Researcher: The target is a hemerythrin-like domain-containing protein: MSTSPDTATTATTTSAPPCPEQEKSKTTPTSDDDKSGEDKAASLPPLSAAEFRQYNAMADHMDMFHNHFRSTWNLLWSACESGKRPAGMSLRAFINQGLQFVHHLEMHHGIEEAHIFPVLARRMPEFKAGKGNGAAELLRQHRQIHKGMDGLEEYLKDVQAGREEFNLARLRERMESWSDVLWTHLDQEVKTLGAENMRKYWTLEEMKRMPM

The starting binder is a nanobody: QVQLQESGGGLVQAGGSLRLSCAASGRVDPNYLMGWYRQAPGKEREFVATIVSERYKYYADSVKGRFTISRDNAKNTVYLQMNSLKPEDTAVYYCAADKISWRSIDVRNGNLAYWGQGTQVTVSS

Here is the predicted structure of the unmutated complex.
Amino acid sequence: MSTSPDTATTATTTSAPPCPEQEKSKTTPTSDDDKSGEDKAASLPPLSAAEFRQYNAMADHMDMFHNHFRSTWNLLWSACESGKRPAGMSLRAFINQGLQFVHHLEMHHGIEEAHIFPVLARRMPEFKAGKGNGAAELLRQHRQIHKGMDGLEEYLKDVQAGREEFNLARLRERMESWSDVLWTHLDQEVKTLGAENMRKYWTLEEMKRMPM
Amino acid sequence: QVQLQESGGGLVQAGGSLRLSCAASGRVDPNYLMGWYRQAPGKEREFVATIVSERYKYYADSVKGRFTISRDNAKNTVYLQMNSLKPEDTAVYYCAADKISWRSIDVRNGNLAYWGQGTQVTVSS
Repeated sequence: MSTSPDTATTATTTSAPPCPEQEKSKTTPTSDDDKSGEDKAASLPPLSAAEFRQYNAMADHMDMFHNHFRSTWNLLWSACESGKRPAGMSLRAFINQGLQFVHHLEMHHGIEEAHIFPVLARRMPEFKAGKGNGAAELLRQHRQIHKGMDGLEEYLKDVQAGREEFNLARLRERMESWSDVLWTHLDQEVKTLGAENMRKYWTLEEMKRMPM
Repeated sequence: QVQLQESGGGLVQAGGSLRLSCAASGRVDPNYLMGWYRQAPGKEREFVATIVSERYKYYADSVKGRFTISRDNAKNTVYLQMNSLKPEDTAVYYCAADKISWRSIDVRNGNLAYWGQGTQVTVSS
């Protein structure tokens, strides 16, 4: 294979130097450095099924909430795709479903930011203030989602009050702009709370005392 | 076991102000949801306000801009500052609390486990 095209270019393909620096804490001896949770997990024994369930408990509970949000989103979105509301659902009931979705999601995120994330942030970098603009990725996603929720709520309230006509193309616009960040967030948060990540930072006894 | 006691109700003229307090006894976990509801004679109980934190407060549309909810975690107490009161605000005001769950997060239905006995607010014209 005459190439050094290298891919090198190979070098180039391989030259993207990955990040070897994560390894600097091996044998770590710096006192207090066991906060590099990812490195700790790589050295830990496999979880038993019972241990996995205990470490996965927050992810499982969070996913139950998130599945409700997926279900209501899909109810609204399928109407936008099909061009008609679900059979047997009045406009008023449909609008109320959208408004309840927004209000429940706002409350869910508020509880997370006030009571859940601060506990996790004591040890987990994923929940601490991020670099750049100073927010963790999950918190930046919350802000983007809240902007989308505000736009959706405004439209639905205007229809409810008779200030604007109901239109599925308009509803689609008010949902589509934040669909990707919502769905990414619903998955990423649960993955971050997953057993293999949580075990890096918490003992089983500490998991029993988690909020939620 | 949570016990809630409201105070601060009374008679006030329209345009006036009152501040309600709700003291929680026992150990109220920081993740308890706490809020205010009201019931006028002959009407169903309705949601007024709930607080998750100083940054996350939710109000019924009928009271937005006039009522402010706050919490003092050191005193285990939730407050409702009611300004620009109207005769339509006349009701028994209840404090309520529950652990956070899918059921309790739907605050507009008022499906909470713990309720105070209520305090009367009467707004005369």

How does it sit on the target?

Modeller: All structures and outcomes here are computed from predictions of the interface, not measured. Numbering runs sequentially along each chain, without an antibody scheme.

The nanobody lies against the target's helices. In its CDR2 loop, Val52, Tyr56 and Tyr58 cover a stretch from target Glu106 to His115. In CDR3, Trp102 meets target Phe65, His68 and Phe69, while Ile100, Ile105 and Val107 gather around target Met107 and Ile111. Framework Asp61 forms a salt bridge with target Lys157.

Researcher: In which direction, if any, does S53M move binding?

Modeller: Predicted binding deteriorates sharply. Binder Ser53, in CDR2, only grazes target Ala114, and with methionine the nanobody has no reliable placement. The longer side chain may lack room.

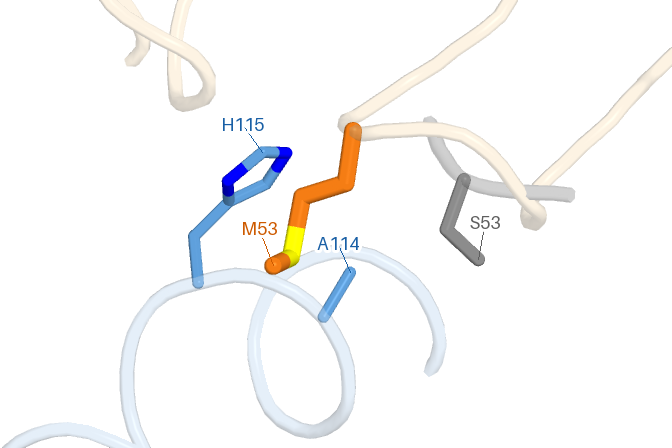
S53M overlaid on the parent's pose, with the old side chain gray, the new one orange, and target Ala114 and His115 blue. Dashes in these pictures mark polar contacts in a single prediction; the description keeps to bonds found in a majority of the models.

Researcher: Is the T50Y variant a better binder than the parent sequence?

Modeller: No, it is predicted to be far poorer. Thr50 in CDR2 lightly brushes target Met107, and tyrosine leaves the binding mode uncertain. A large ring probably crowds this spot.

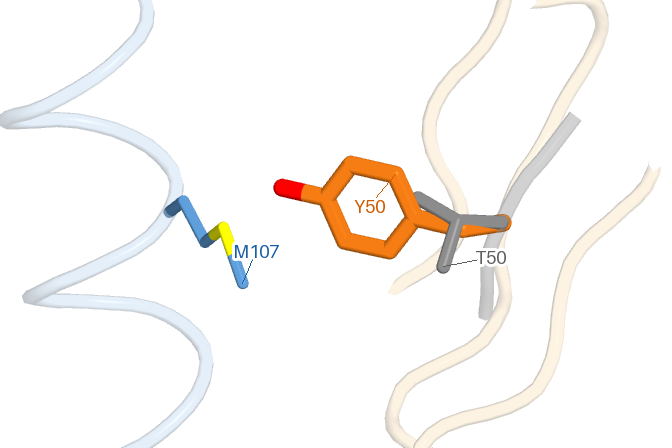
T50Y beside target Met107.

Researcher: Which ranks higher, S53Y or the parent sequence?

Modeller: The parent is expected to bind much more strongly. Serine's faint contact with target Ala114 gives way to a complex that cannot be modelled with confidence. As with methionine, bulk is the likely difficulty.

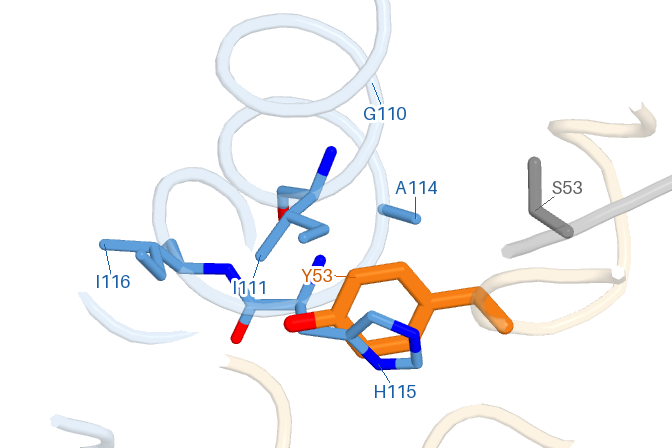
S53Y overlaid on the parent's pose, near target Ile111, Ala114 and His115.

Researcher: Tell me whether V52W affects binding.

Modeller: It seems to: modelled binding weakens greatly. Binder Val52 rests against target Met107 and Ile111, and its backbone hydrogen-bonds to target His115. Tryptophan yields no dependable pose, suggesting that it is too large for this hydrophobic patch.

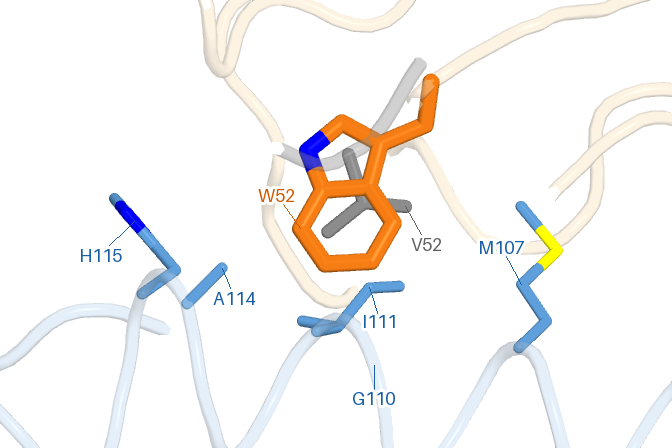
V52W with target Met107, Ile111 and His115.

Researcher: Should I prioritize R103E when choosing binders to make?

Modeller: Yes, predicted binding rises greatly, and this variant becomes the parent sequence. Neither arginine nor glutamate at this CDR3 position touches the target consistently. Elsewhere, binder Asn31 gains contact with target Pro211. Binder Val52 trades its hydrogen bond to target His115 for packing and leaves target Met107, which binder Tyr56 picks up while losing its bond to target Glu113. The charge reversal may matter, but these contacts do not explain so large a gain.

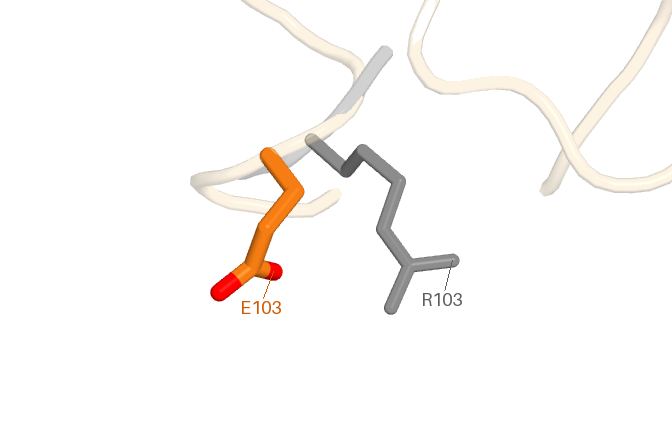
R103E, with no target residue near enough to draw.

Researcher: How does R55F alter recognition of the target?

Modeller: Recognition is predicted to worsen severely. Arg55 in CDR2 lies against target Ala114, whereas the phenylalanine variant finds no convincing position. A rigid ring may be a poor substitute for a flexible, charged chain.

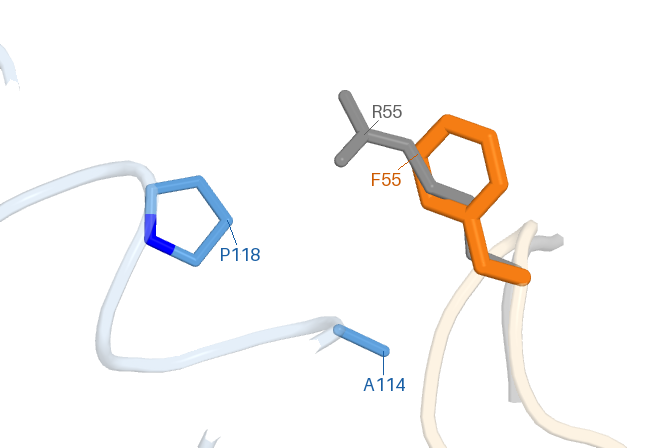
R55F overlaid on the parent's pose, near target Ala114 and Pro118.

Researcher: Which way, if at all, does binding go with R55L?

Modeller: Steeply downward in the prediction. Leucine does not keep arginine's contact with target Ala114, and the nanobody shifts. Binder Tyr56 and Tyr58 gain hydrogen bonds to target Glu113 and the Glu106 backbone, but packing contacts with target Pro211, His115 and Met107 disappear. Both hydrophobic replacements fare badly, so arginine's reach or charge may be important.

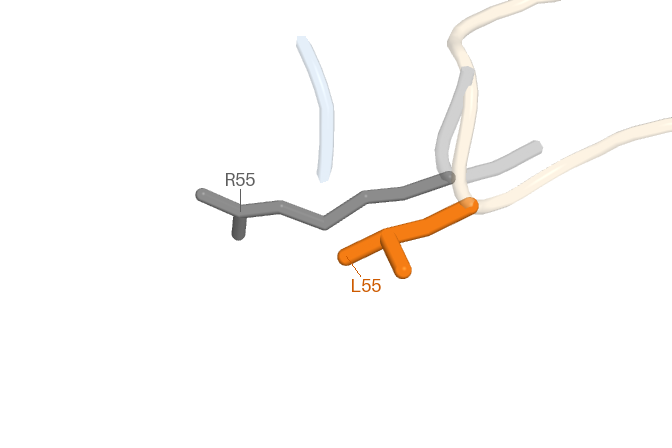
R55L, with the parent overlaid on the new pose and no target residue close enough to show.

Researcher: Does V52L make a better binder than the parent sequence?

Modeller: Yes, it is predicted to bind better, and it is carried forward. Valine touches target Ile111 and His115, while leucine, in a shifted pose, spans Met107, Gly110 and Ile111. Binder Tyr56 regains its hydrogen bond to target Glu113, though it leaves Met107 and Ile111. A modest aliphatic extension apparently fits where tryptophan does not.

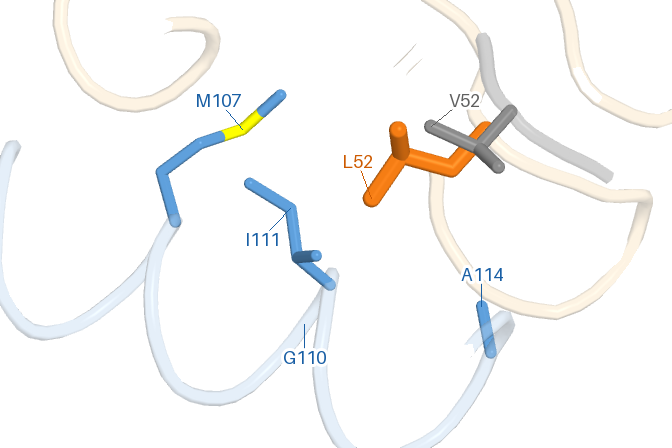
V52L, with the parent overlaid on the new pose, beside target Met107, Gly110, Ile111 and Ala114.

Researcher: Rank S53W against this parent sequence.

Modeller: The parent's computed binding is far stronger. Serine still just skims target Ala114, and tryptophan gives no trustworthy pose. Together with methionine and tyrosine, this suggests that binder position 53 needs to stay small.

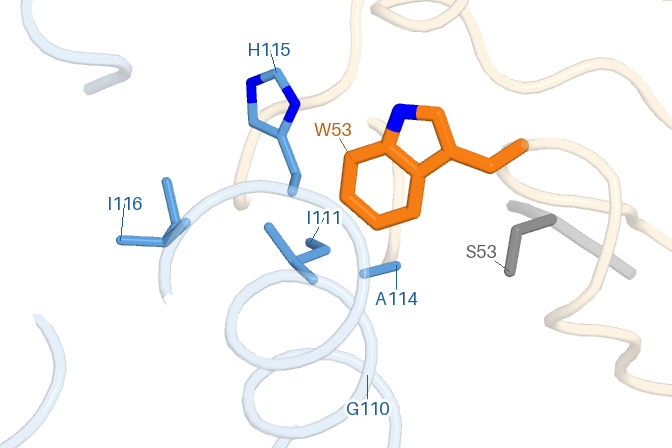
S53W overlaid on the parent's pose, near target Ile111, Ala114 and His115.

Researcher: Does Y58E affect binding?

Modeller: It appears to: predicted binding weakens drastically. Binder Tyr58 lies across target Glu106 and Met107, and with glutamate the pose is unresolved. The mutation removes a broad packing surface and probably brings a negative charge near acidic Glu106.

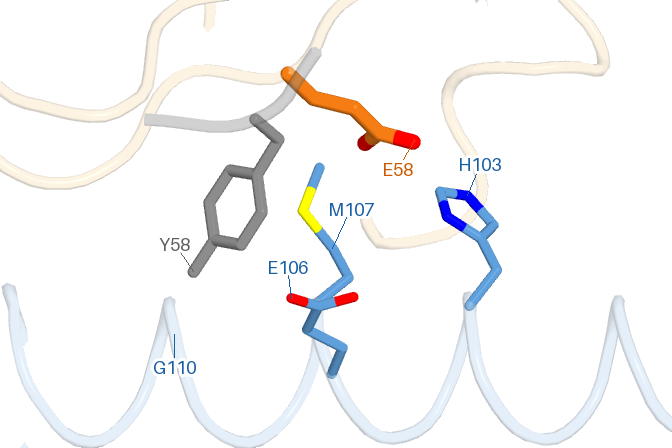
Y58E with target His103, Glu106, Met107 and Gly110.

Researcher: Should Y56F be a priority?

Modeller: No, expected binding falls a long way. Phenylalanine keeps this CDR2 ring against target Gly110 and Glu113, but loses the Ala114 contact and the hydrogen bond to Glu113. Farther away, binder Trp102 loses its contact with target Ile116 and its bond to the Met212 backbone. The tyrosine hydroxyl may help align the whole nanobody.

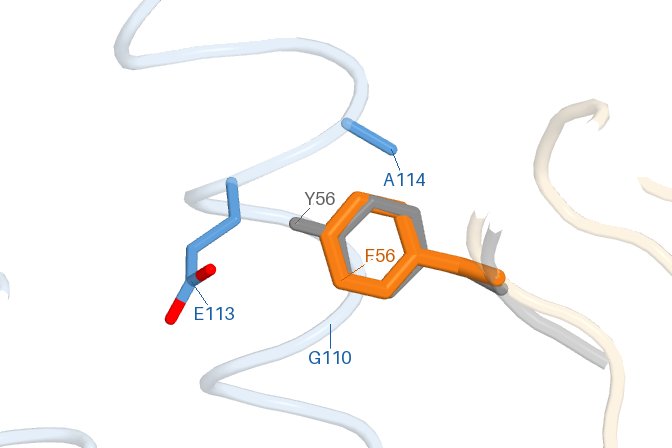
Y56F beside target Gly110, Glu113 and Ala114.

Researcher: What does W102L do to recognition?

Modeller: Modelled recognition improves, so this mutation joins the parent sequence. Before the change, binder Trp102 sits among target His61, Met62, Phe65, His108, Glu112, Ile116 and Met212, hydrogen-bonding to the Met212 backbone. Leucine gives up His108 and Glu112, keeps the other neighbours, and bonds to Met212 backbone to backbone. Binder Glu103 also gains a hydrogen bond to target His61. The smaller hydrophobic side chain may let CDR3 settle more comfortably.

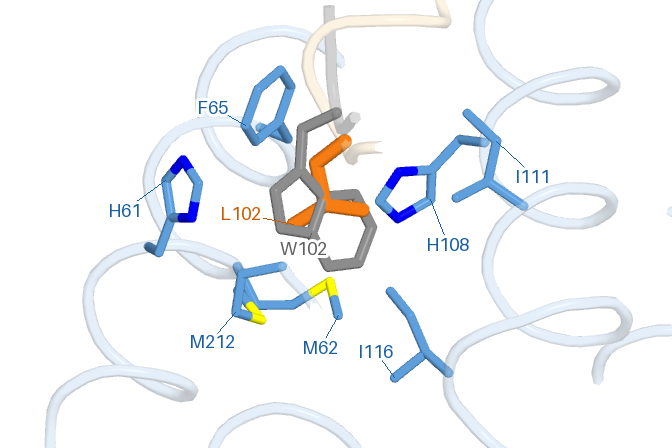
W102L among target His61, Met62, Phe65, Ile116 and Met212.

Researcher: What is the direction of any change with V107L?

Modeller: Downward: predicted binding deteriorates. Either side chain at this CDR3 position touches target Met107. Binder Asp106 gains packing against target His104, but binder Ser104 loses target Ile111 and binder Arg108 loses target His103. The extra length may nudge the surrounding loop out of place.

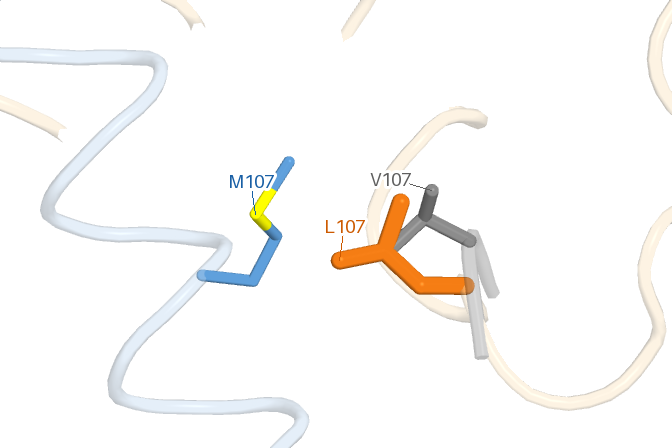
V107L beside target Met107.

Researcher: Is the I105F variant better than the parent sequence?

Modeller: No, they are predicted to be on par, so isoleucine stays. Both side chains reach from CDR3 to target Phe65, His104 and His108, with phenylalanine exchanging Met107 for His68. Binder Glu103 and Asp106 lose their hydrogen bonds to target His61 and His104, although Asp106 gains packing there. The gains and losses plausibly cancel.

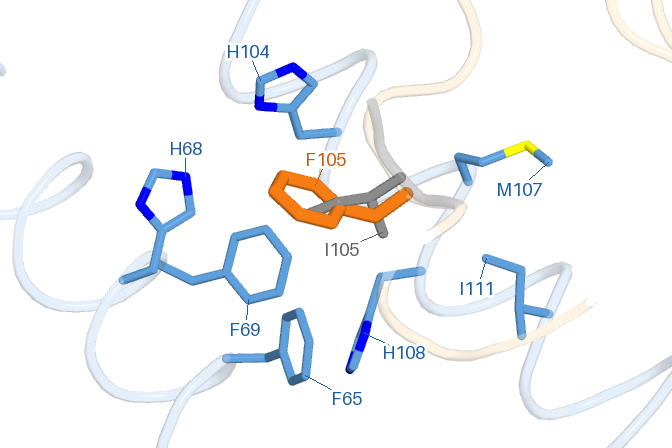
I105F among target Phe65, His68, His104, Met107 and His108.

Researcher: Which binds more strongly, L102M or the parent sequence?

Modeller: Neither; they look equivalent in the prediction, and leucine is kept. Methionine retains leucine's contacts, including the backbone bond to target Met212, and adds target His108 without evident benefit. This site seems to accept either medium-sized hydrophobic side chain.

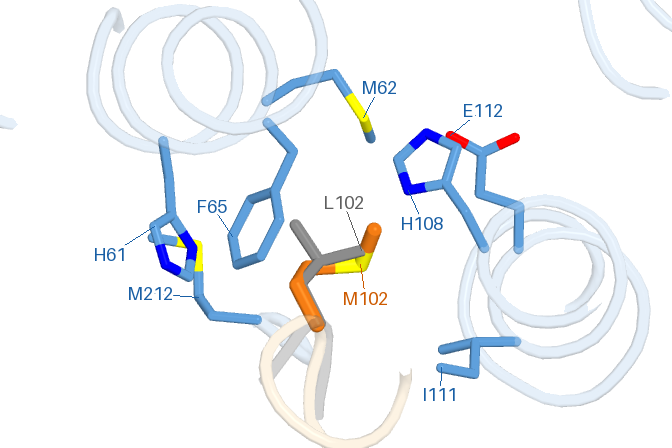
L102M among target His61, Met62, Phe65, His108 and Met212.

Researcher: Which design is best overall?

Modeller: V52L/W102L/R103E, which has a confidently modelled interface and is predicted to bind far better than the start: QVQLQESGGGLVQAGGSLRLSCAASGRVDPNYLMGWYRQAPGKEREFVATILSERYKYYADSVKGRFTISRDNAKNTVYLQMNSLKPEDTAVYYCAADKISLESIDVRNGNLAYWGQGTQVTVSS

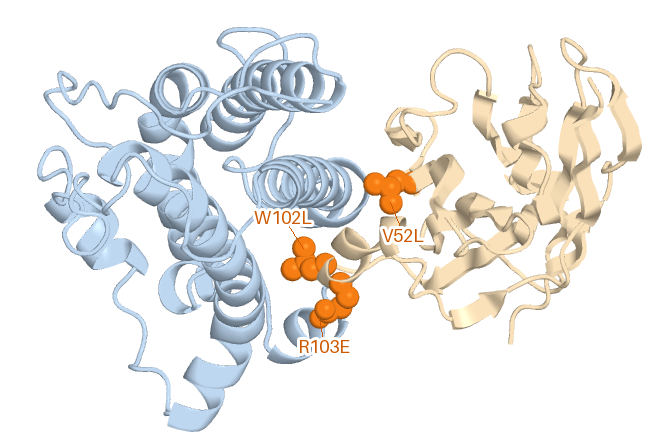
The final complex, with the target pale blue, the binder pale orange and the V52L/W102L/R103E side chains as orange spheres.

Researcher: What does this target want from a binder?

Modeller: The predictions favor moderately sized hydrophobic side chains with hydrogen bonds alongside. In CDR2, that means Leu52 against target Met107, Gly110, Ile111 and Ala114, Tyr56 with its hydroxyl available to target Glu113, and Tyr58 over target Glu106 and Met107.

In CDR3, they favor leucine or methionine at 102, near target Met62, Phe65, Ile116 and Met212. Binder position 105 takes isoleucine or phenylalanine, and 107 prefers valine to leucine. Glutamate is strongly preferred to arginine at binder position 103, although its advantage appears before its bond to target His61 does.

On the binder, the predictions argue against bulky residues at 50 and 53, tryptophan at 52, hydrophobic replacements for Arg55, removing the hydroxyl at 56, and glutamate at 58.